Nanobody design against a Flavobacteriales 3'-5' exonuclease

The target is a 3'-5' exonuclease from Flavobacteriales, possibly a single domain of it.

Target sequence: MYDKNKIVILDLEATCWEQNSSYQRSLSEIIEIGVCVLDINTGGITQNEGILVKPFKSEVSAFCTELTTLTQEMLDTKGVTLSEACMILREEYKTETLVWASYGEYDKKMLENQCRKWSILYPMNDNHINVKYVFLCT

Starting nanobody, numbered sequentially along the chain: QVQLVESGGGLVQAGGSLRLSCAASGSSLSDYSVGWYRQAPGKQRDFLAVISTRGRTNYADSVKGRFTISRDNAKNTAYLQMNSLKVEDTAVYYCAALYTKPDGTRYWGQGTQVTVSS

This is the structural model for those sequences.
């Protein structure tokens, strides 16, 4: 039974390049999972974390650092594997049961594709909300 | 598409301070890193500072300690506080909304002139 008063919010960062070929996009890997829990009754954020993820093959370019603030050294020293990050999501954020959200469908698809590519158990349930159509800061 | 408008530029004496604003419309800035850049005539556009969606910052060495980037997502605005300004800081200043998924797109503002006089 999931807690109807809480929503998990995801925001992903991935390796990226100024030249944006389809080949380069196929090489992109998740490097940070931003996750927090919104309490919809209070509007408050509980639990808030940026899980650093060490890419398997992709490298953090200077362009990627400029856009994300993430460096190869940060990921090498403090990053967990994507499998470990997914375990954190399941166990600490209850992502198999709580409704979850992202801005747009891109983050949902990226996490699905990366878990499939690396044979990792997908940590999110099917109860996803796309908040792209809500302009919360205006 | 996110649309950005810079403001707060102008003429200031060396040693002085300015605060630039980058107001967004059309989309929430909460989904974007925000960067500040500048371009003097005949020069490349230079990176100055970036603030990530989670508030982590990074600065070019030339401005570290003098400039501070911040964001206020409730106001859909980012800021660049510029202290201890020097004549070599004279440039057109641009903010950019930085979208990394998947393609690293930058959405630019129109720019605001900063002129530092001795």
């Amino acid at each position: 039974m999931y807690d109807k008063n809480k929503i998990v919010i995801l925001d992903l960062e991935a390796t990226c390049w100024e030249q944006n070929s389809s080949y380069q996009r196929s090489l992109s890997e998740i490097i940070e999972i931003g996750v927090c829990v919104l309490d919809i009754n209070t509007g408050g954020i509980t639990q808030n974390e940026g899980i650093l993820v060490k890419p398997f093959k992709s490298e953090v370019s200077a362009f990627c650092t400029e856009l994300t603030t993430l460096t190869q050294e940060m990921l090498d020293t403090k990053g967990v594997t994507l499998s470990e990050a997914c375990m954190i999501l399941r166990e600490e954020y209850k992502t198999e049961t709580l409704v979850w959200a992202s801005y747009g469908e891109y983050d949902k698809k990226m996490l699905e594709n990366q878990c499939r590519k690396w044979s990792i158990l997908y940590p999110m349930n099917d109860n996803h909300i796309n908040v792209k159509y809500v302009f919360l800061c205006t | 598409q996110v649309q950005l408008v810079e403001s707060g530029g102008g003429l200031v004496q060396a040693g002085g301070s300015l605060r630039l604003s980058c107001a967004a419309s059309g989309s929430s800035l909460s989904d974007y890193s925000v960067g500040w850049y500048r371009q003097a005539p005949g020069k490349q556009r230079d990176f100055l500072a970036v603030i990530s969606t989670r508030g982590r910052t990074n600065y070019a060495d030339s401005v570290k300690g003098r400039f501070t980037i911040s964001r206020d997502n409730a106001k859909n605005t980012a800021y660049l506080q510029m202290n201890s300004l020097k004549v070599e800081d004279t440039a057109v200043y641009y903010c950019a909304a930085l979208y990394t998924k998947p393609d690293g797109t930058r959405y630019w503002g129109q720019g605001t002139q900063v002129t530092v006089s001795s």

Every structure and binding outcome here is a computed prediction, and nothing has been measured.

Variant 1. Ser28Ile, in CDR1, improves predicted binding over the starting design. The serine rests against the target's Phe135, whereas the isoleucine finds no lasting partner, so the contacts do not explain the gain. This variant becomes the parent, the best design so far, on which further changes are made and judged.

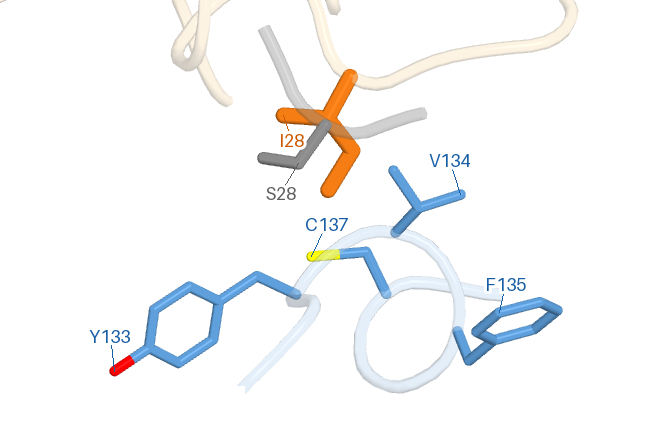
Ser28Ile near the target's Tyr133, Val134 and Phe135, with the old side chain gray, the new one orange and target residues blue. Only one of the repeated predictions is pictured each time, with dashes for its possible hydrogen bonds; the text goes by what most predictions agree on, which may be fewer bonds.

Variant 2. Asn58Phe, in CDR2, is predicted to stabilize the complex. The asparagine only grazes the target's Thr65, while the phenyl ring lies across Thr65, Thr69 and Thr71. Threonine methyl groups offer a ring some nonpolar surface, which probably outweighs the loss of contacts from binder Tyr37 to target Glu66 and binder Thr100 to target Cys16. Phe58 is carried forward.

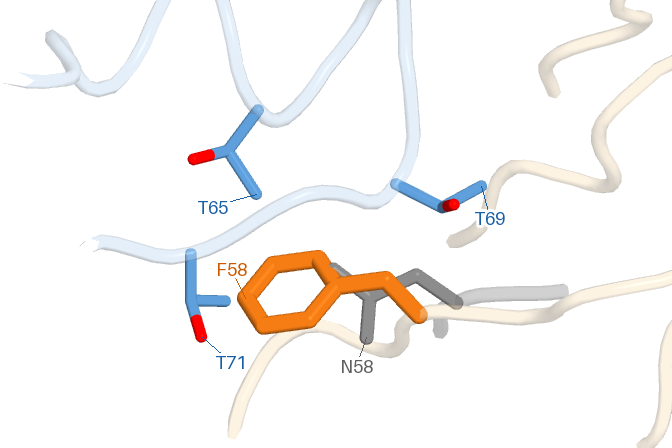
Asn58Phe with the target's Thr65, Thr69 and Thr71.

Variant 3. With Thr57Pro + Thr105Val, predicted binding is essentially unchanged. Before and after, CDR2 position 57 just brushes the target's Thr69, and CDR3 position 105 does the same to its Leu67. Both seem too peripheral for the loss of a hydroxyl to matter. The parent stays as it is.

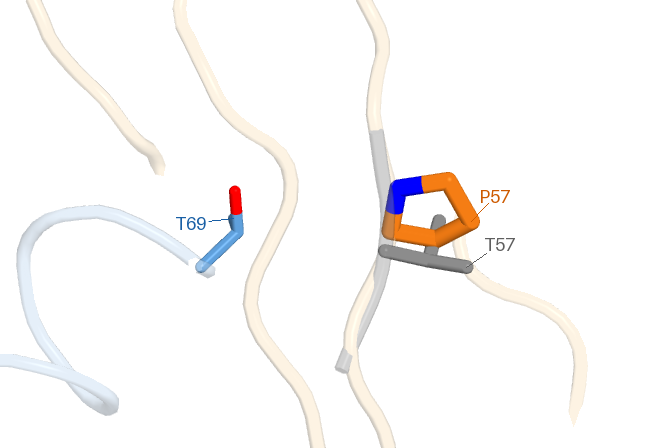
Thr57Pro beside the target's Thr69.

Variant 4. Pro102Ser + Arg106Leu, both in CDR3, is expected to hurt badly, leaving no reliable model of the complex. In the parent, Pro102 sits against the target's Tyr106, while Arg106 forms salt bridges with its Glu18 and Glu66 and leans on its Phe63. Leucine cannot pair with those acids, and serine may loosen the loop, but the two effects cannot be separated. Both changes are dropped.

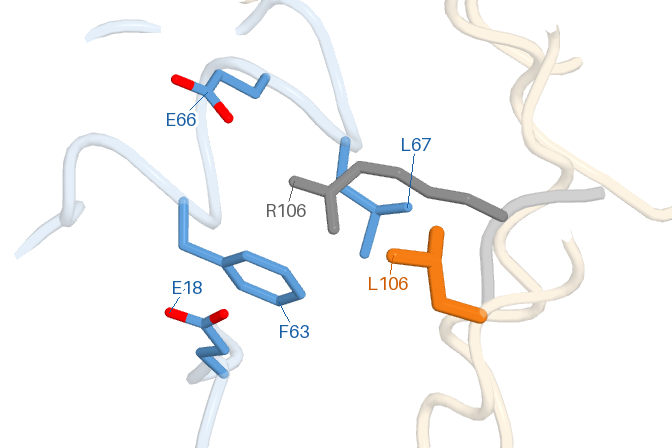
Arg106Leu with the target's Glu18, Phe63, Glu66 and Leu67.

Variant 5. Tyr99Ser reduces predicted binding. This CDR3 tyrosine lightly touches the target's Leu67 and Tyr103, and serine reaches only Leu67. Elsewhere, binder Tyr37 loses its hydrogen bond to target Glu66, and binder Asp103 loses a hydrogen bond to target Asn20 and a salt bridge to target Arg25. The ring may therefore brace the loop so that other residues meet their partners. Tyr99 is retained.

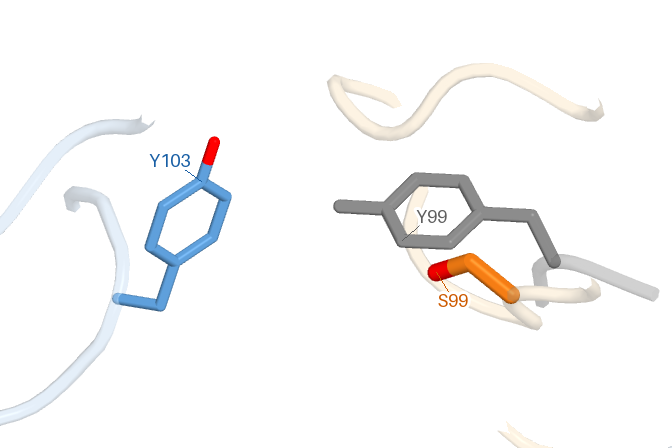
Tyr99Ser near the target's Tyr103.

Variant 6. Asp31Ala + Pro102Glu is expected to help. In CDR1, the alanine gives up the aspartate's faint contact with the target's Phe135. In CDR3, Glu102 stays against the target's Tyr106 and adds a backbone hydrogen bond to its Asn20, perhaps because the backbone is freed from the proline ring. Binder Thr53 also gains a hydrogen bond to target Asp11, while those from binder Tyr37, Arg56 and Asp103 to target Glu66, the Thr68 backbone and Asn20, respectively, disappear. Neither change can be credited alone, and both enter the parent.

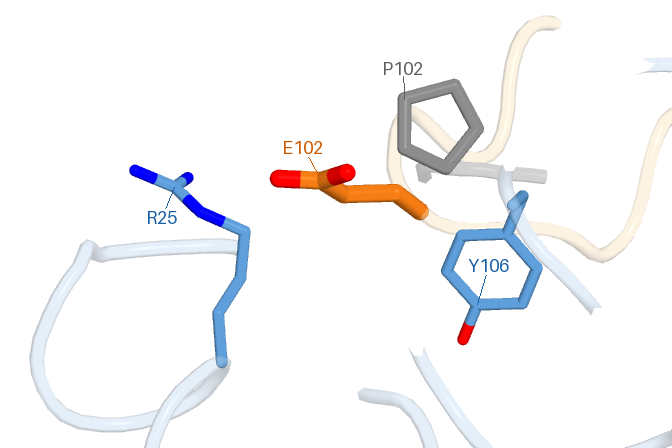
Pro102Glu with the target's Arg25 and Tyr106.

Variant 7. Ala31Asp + Leu98Gly leaves predicted binding about where it was. Position 31 has no persistent partner either way, and glycine removes the nonpolar contact between CDR3's Leu98 and the target's Leu67. Binder Thr53 loses its bond to target Asp11, but binder Tyr37 and Arg56 regain theirs to target Glu66 and the Thr68 backbone, which may compensate. Neither change is kept.

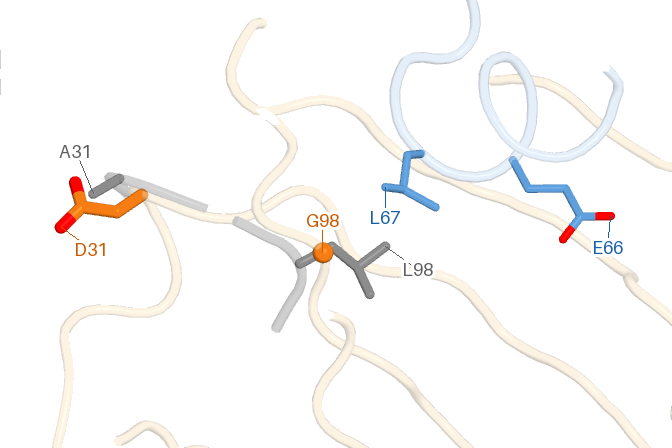
Leu98Gly + Ala31Asp, with the target's Glu66 and Leu67.

Variant 8. Arg56Phe, in CDR2, is predicted to destabilize the complex severely. The arginine forms a salt bridge with the target's Glu32 and lies along its Thr69, Leu70 and Met74. Phenylalanine keeps only a glancing contact with Thr69, and binder Arg54 also slips off target Gly34. This site appears to need a long, flexible chain with a positive tip, so Arg56 stays.

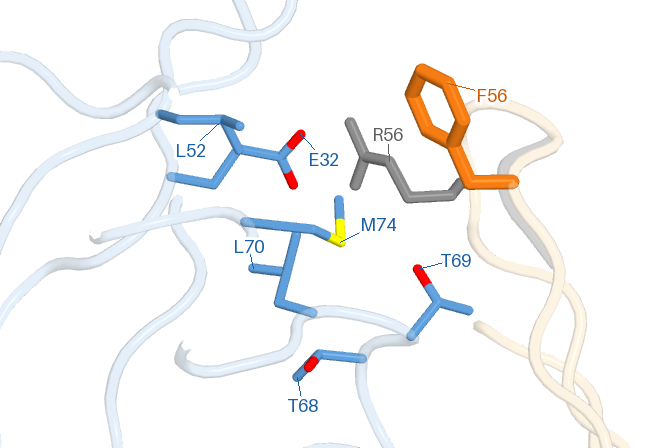
Arg56Phe with the target's Glu32, Thr69, Leu70 and Met74.

Variant 9. Predicted binding is much the same with Gly104Arg. Where the CDR3 glycine has no regular contact, arginine reaches the target's Cys16 and Leu67 and hydrogen bonds to its Asn20. Binder Tyr37 also recovers its bond to target Glu66. The cost of pinning down a long side chain may cancel these additions, and the change is not adopted.

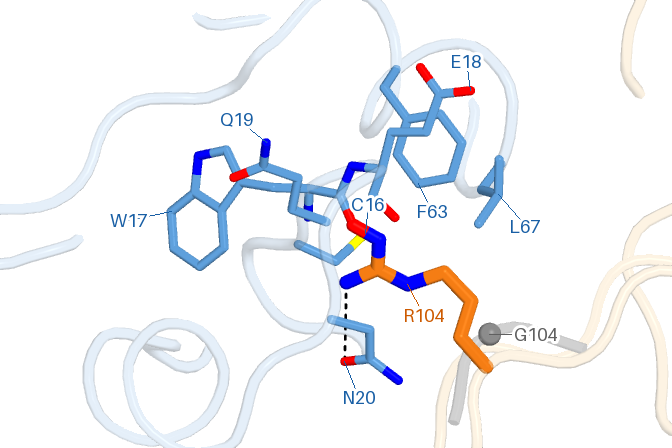
Gly104Arg with the target's Cys16, Asn20 and Leu67.

Variant 10. Arg106Lys makes no real difference to predicted binding. In the current parent, this CDR3 arginine no longer shows its earlier salt bridges and only skims the target's Phe63 and Leu67. Lysine does likewise and preserves the positive charge, which may be why it is tolerated. The parent keeps arginine.

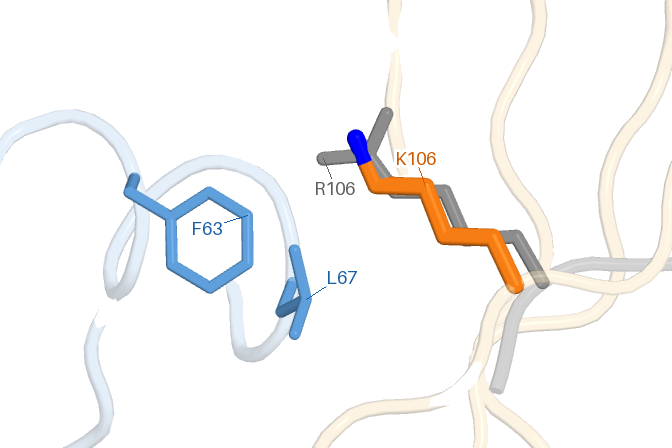
Arg106Lys beside the target's Phe63 and Leu67.

Variant 11. Arg106Tyr is expected to hurt. The tyrosine makes the same light contacts with the target's Phe63 and Leu67, and binder Tyr99 even gains a hydrogen bond to the backbone of target Tyr103. Direct contacts thus do not account for the decline. Set beside the lysine result, it suggests that positive charge is useful near the target's acidic residues even without a steady salt bridge. The change is discarded.

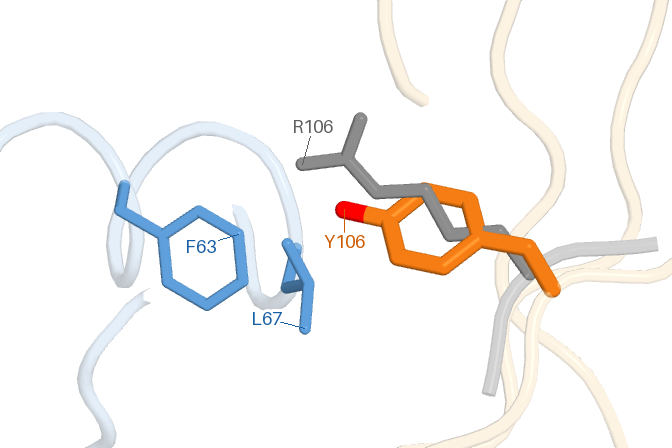
Arg106Tyr beside the target's Phe63 and Leu67.

Variant 12. Phe58Trp leaves predicted binding effectively unchanged. The indole covers the same target residues as the phenyl ring, Thr65, Thr69 and Thr71, and binder Tyr99 picks up a hydrogen bond to the target's Tyr103 backbone. The threonine patch seems to accept either aromatic without rewarding extra size. Phe58 remains.

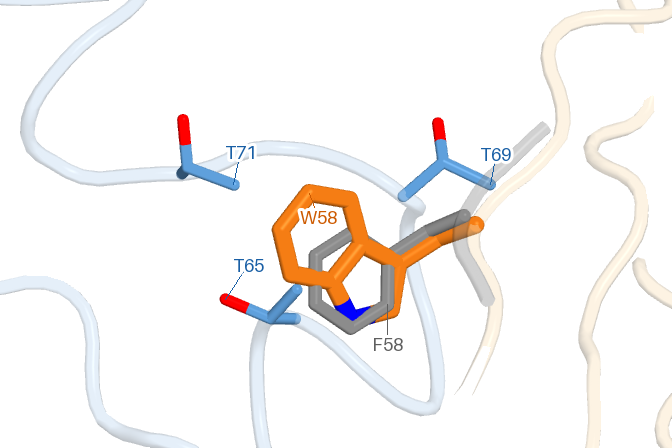
Phe58Trp with the target's Thr65, Thr69 and Thr71.

Variant 13. Gly55Phe, in CDR2, is predicted neither to stabilize nor to destabilize the complex appreciably. The glycine has no consistent partner, while the ring reaches Thr138 at the end of the target chain. Binder Glu102 meanwhile loses contact with target Tyr106, so one contact may simply be traded for another. The parent is unaltered.

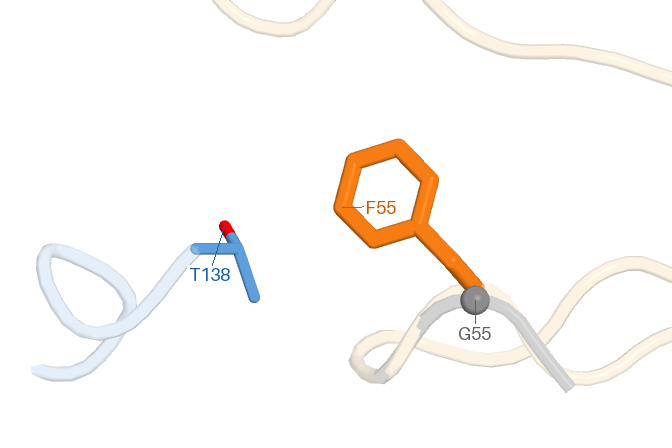
Gly55Phe beside the target's Thr138.

Variant 14. With Ile28Arg, predicted binding holds roughly level. The CDR1 isoleucine now marginally touches the target's Tyr133, and arginine settles against nothing. Tolerance of such different side chains suggests an exposed position at the rim of the interface. Ile28 is kept.

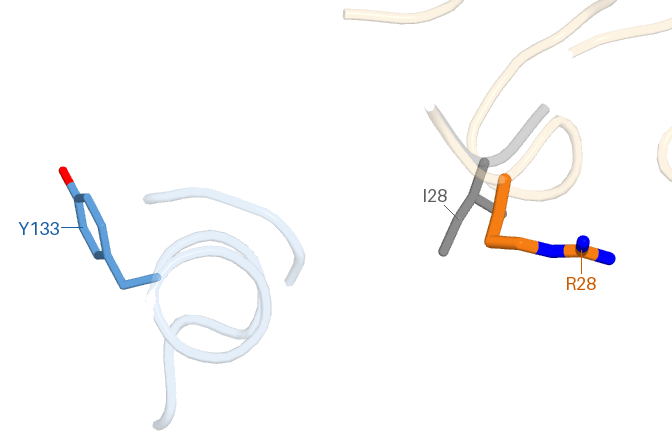
Ile28Arg near the target's Tyr133.

Variant 15. Gly55Glu has no clear effect on predicted binding. Neither residue engages the target consistently, so the new carboxylate probably faces solvent. This CDR2 position accepts both a ring and an acid without benefiting from either, and it stays glycine.

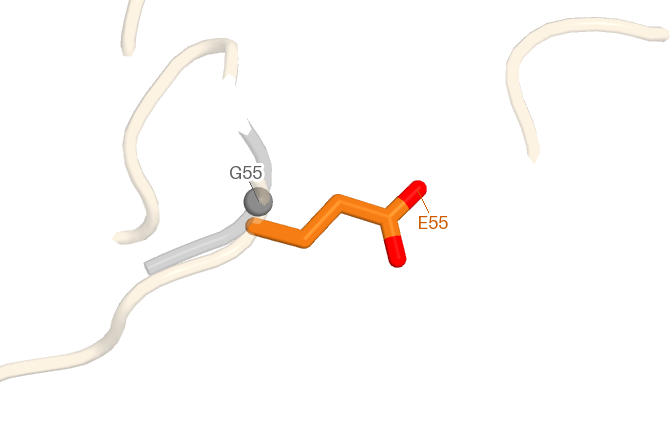
Gly55Glu, with no target residue close enough to be drawn.

Variant 16. Ile28Met + Arg106Met reduces predicted binding. Both methionines lose the slight contacts of the residues they replace, with the target's Tyr133 for position 28 and its Phe63 and Leu67 for position 106. Losing the charge at 106 would fit the tyrosine and lysine results, although this pair does not isolate it. Neither change goes forward.

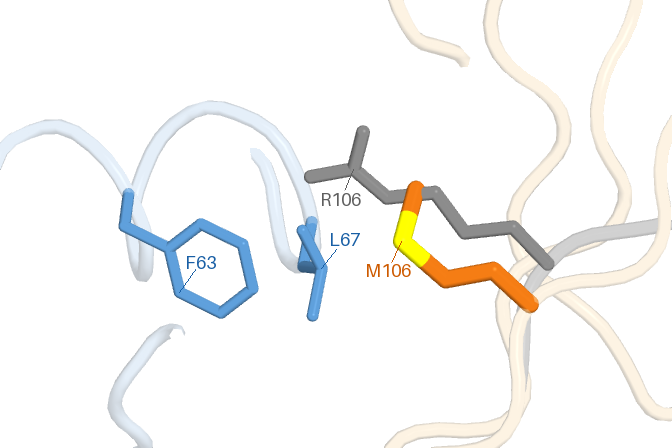
Arg106Met near the target's Phe63 and Leu67.

Variant 17. Ser33Met, in CDR1, is expected to hurt greatly, and no dependable bound arrangement emerges. The serine hydrogen bonds to the backbone of the target's Leu67. Methionine lacks the hydroxyl and is probably too long for a spot so close to the target's main chain. Ser33 is retained.

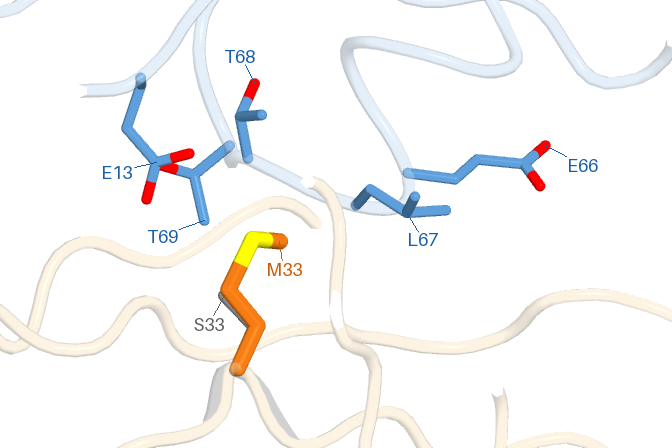
Ser33Met laid onto the parent's pose, with the target's Glu13, Glu66, Leu67, Thr68 and Thr69.

Variant 18. Ser30Trp gives about the same predicted binding as the parent. The CDR1 serine makes no lasting contact, whereas tryptophan nestles against the target's Tyr103 and Phe135. Aromatic neighbors suit an indole, but this patch may be too exposed to add much. The change is not taken up.

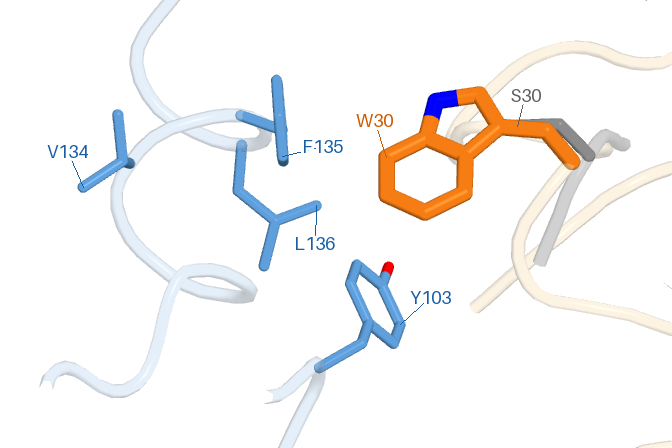
Ser30Trp with the target's Tyr103 and Phe135.

The best design overall is variant 6, which carries Ser28Ile + Asp31Ala + Asn58Phe + Pro102Glu. Its predicted binding is greatly improved over the start, and its interface is modelled with confidence.

Final sequence: QVQLVESGGGLVQAGGSLRLSCAASGSILSAYSVGWYRQAPGKQRDFLAVISTRGRTFYADSVKGRFTISRDNAKNTAYLQMNSLKVEDTAVYYCAALYTKEDGTRYWGQGTQVTVSS

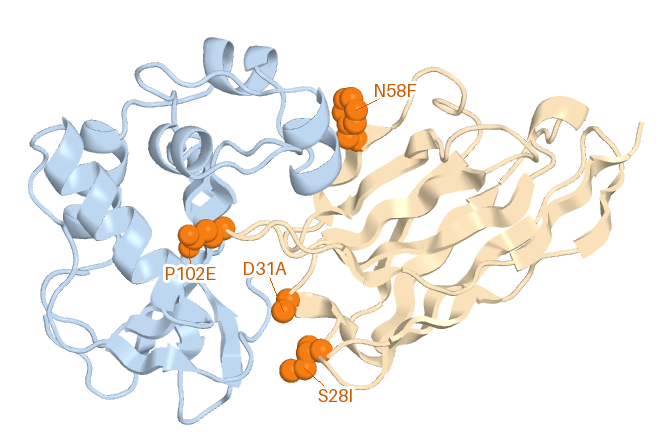
The final complex, with the target pale blue, the binder pale orange and side chains that differ from the start as orange spheres.

The predictions favor a binder that meets this target's acidic residues with positive charge and covers its stretch from Thr65 to Thr71 with nonpolar surface. In CDR2, that means arginine at 56 for target Glu32, and phenylalanine or tryptophan at 58 for the threonines. Position 33 appears to need a small hydrogen-bonding side chain for the target's Leu67 backbone. In CDR3, the models prefer tyrosine to serine at 99 and arginine or lysine at 106. Glutamate at 102 works, though its benefit is seen only alongside Ala31.

Several other binder residues carry the modelled interface but are never varied. Lys101 pairs with target Asp11 and Asp107, while Thr53, Arg54 and Thr100 hydrogen bond to target Asp11, Asn48 and Glu13, respectively. Phe47 and Val50 rest against target Glu66.

The predictions argue against bulk at binder position 33, an aromatic replacement for Arg56, removing the ring at 99 and neutralizing 106. Larger side chains at 30, 55 and 104 can add contacts, but bring no predicted gain.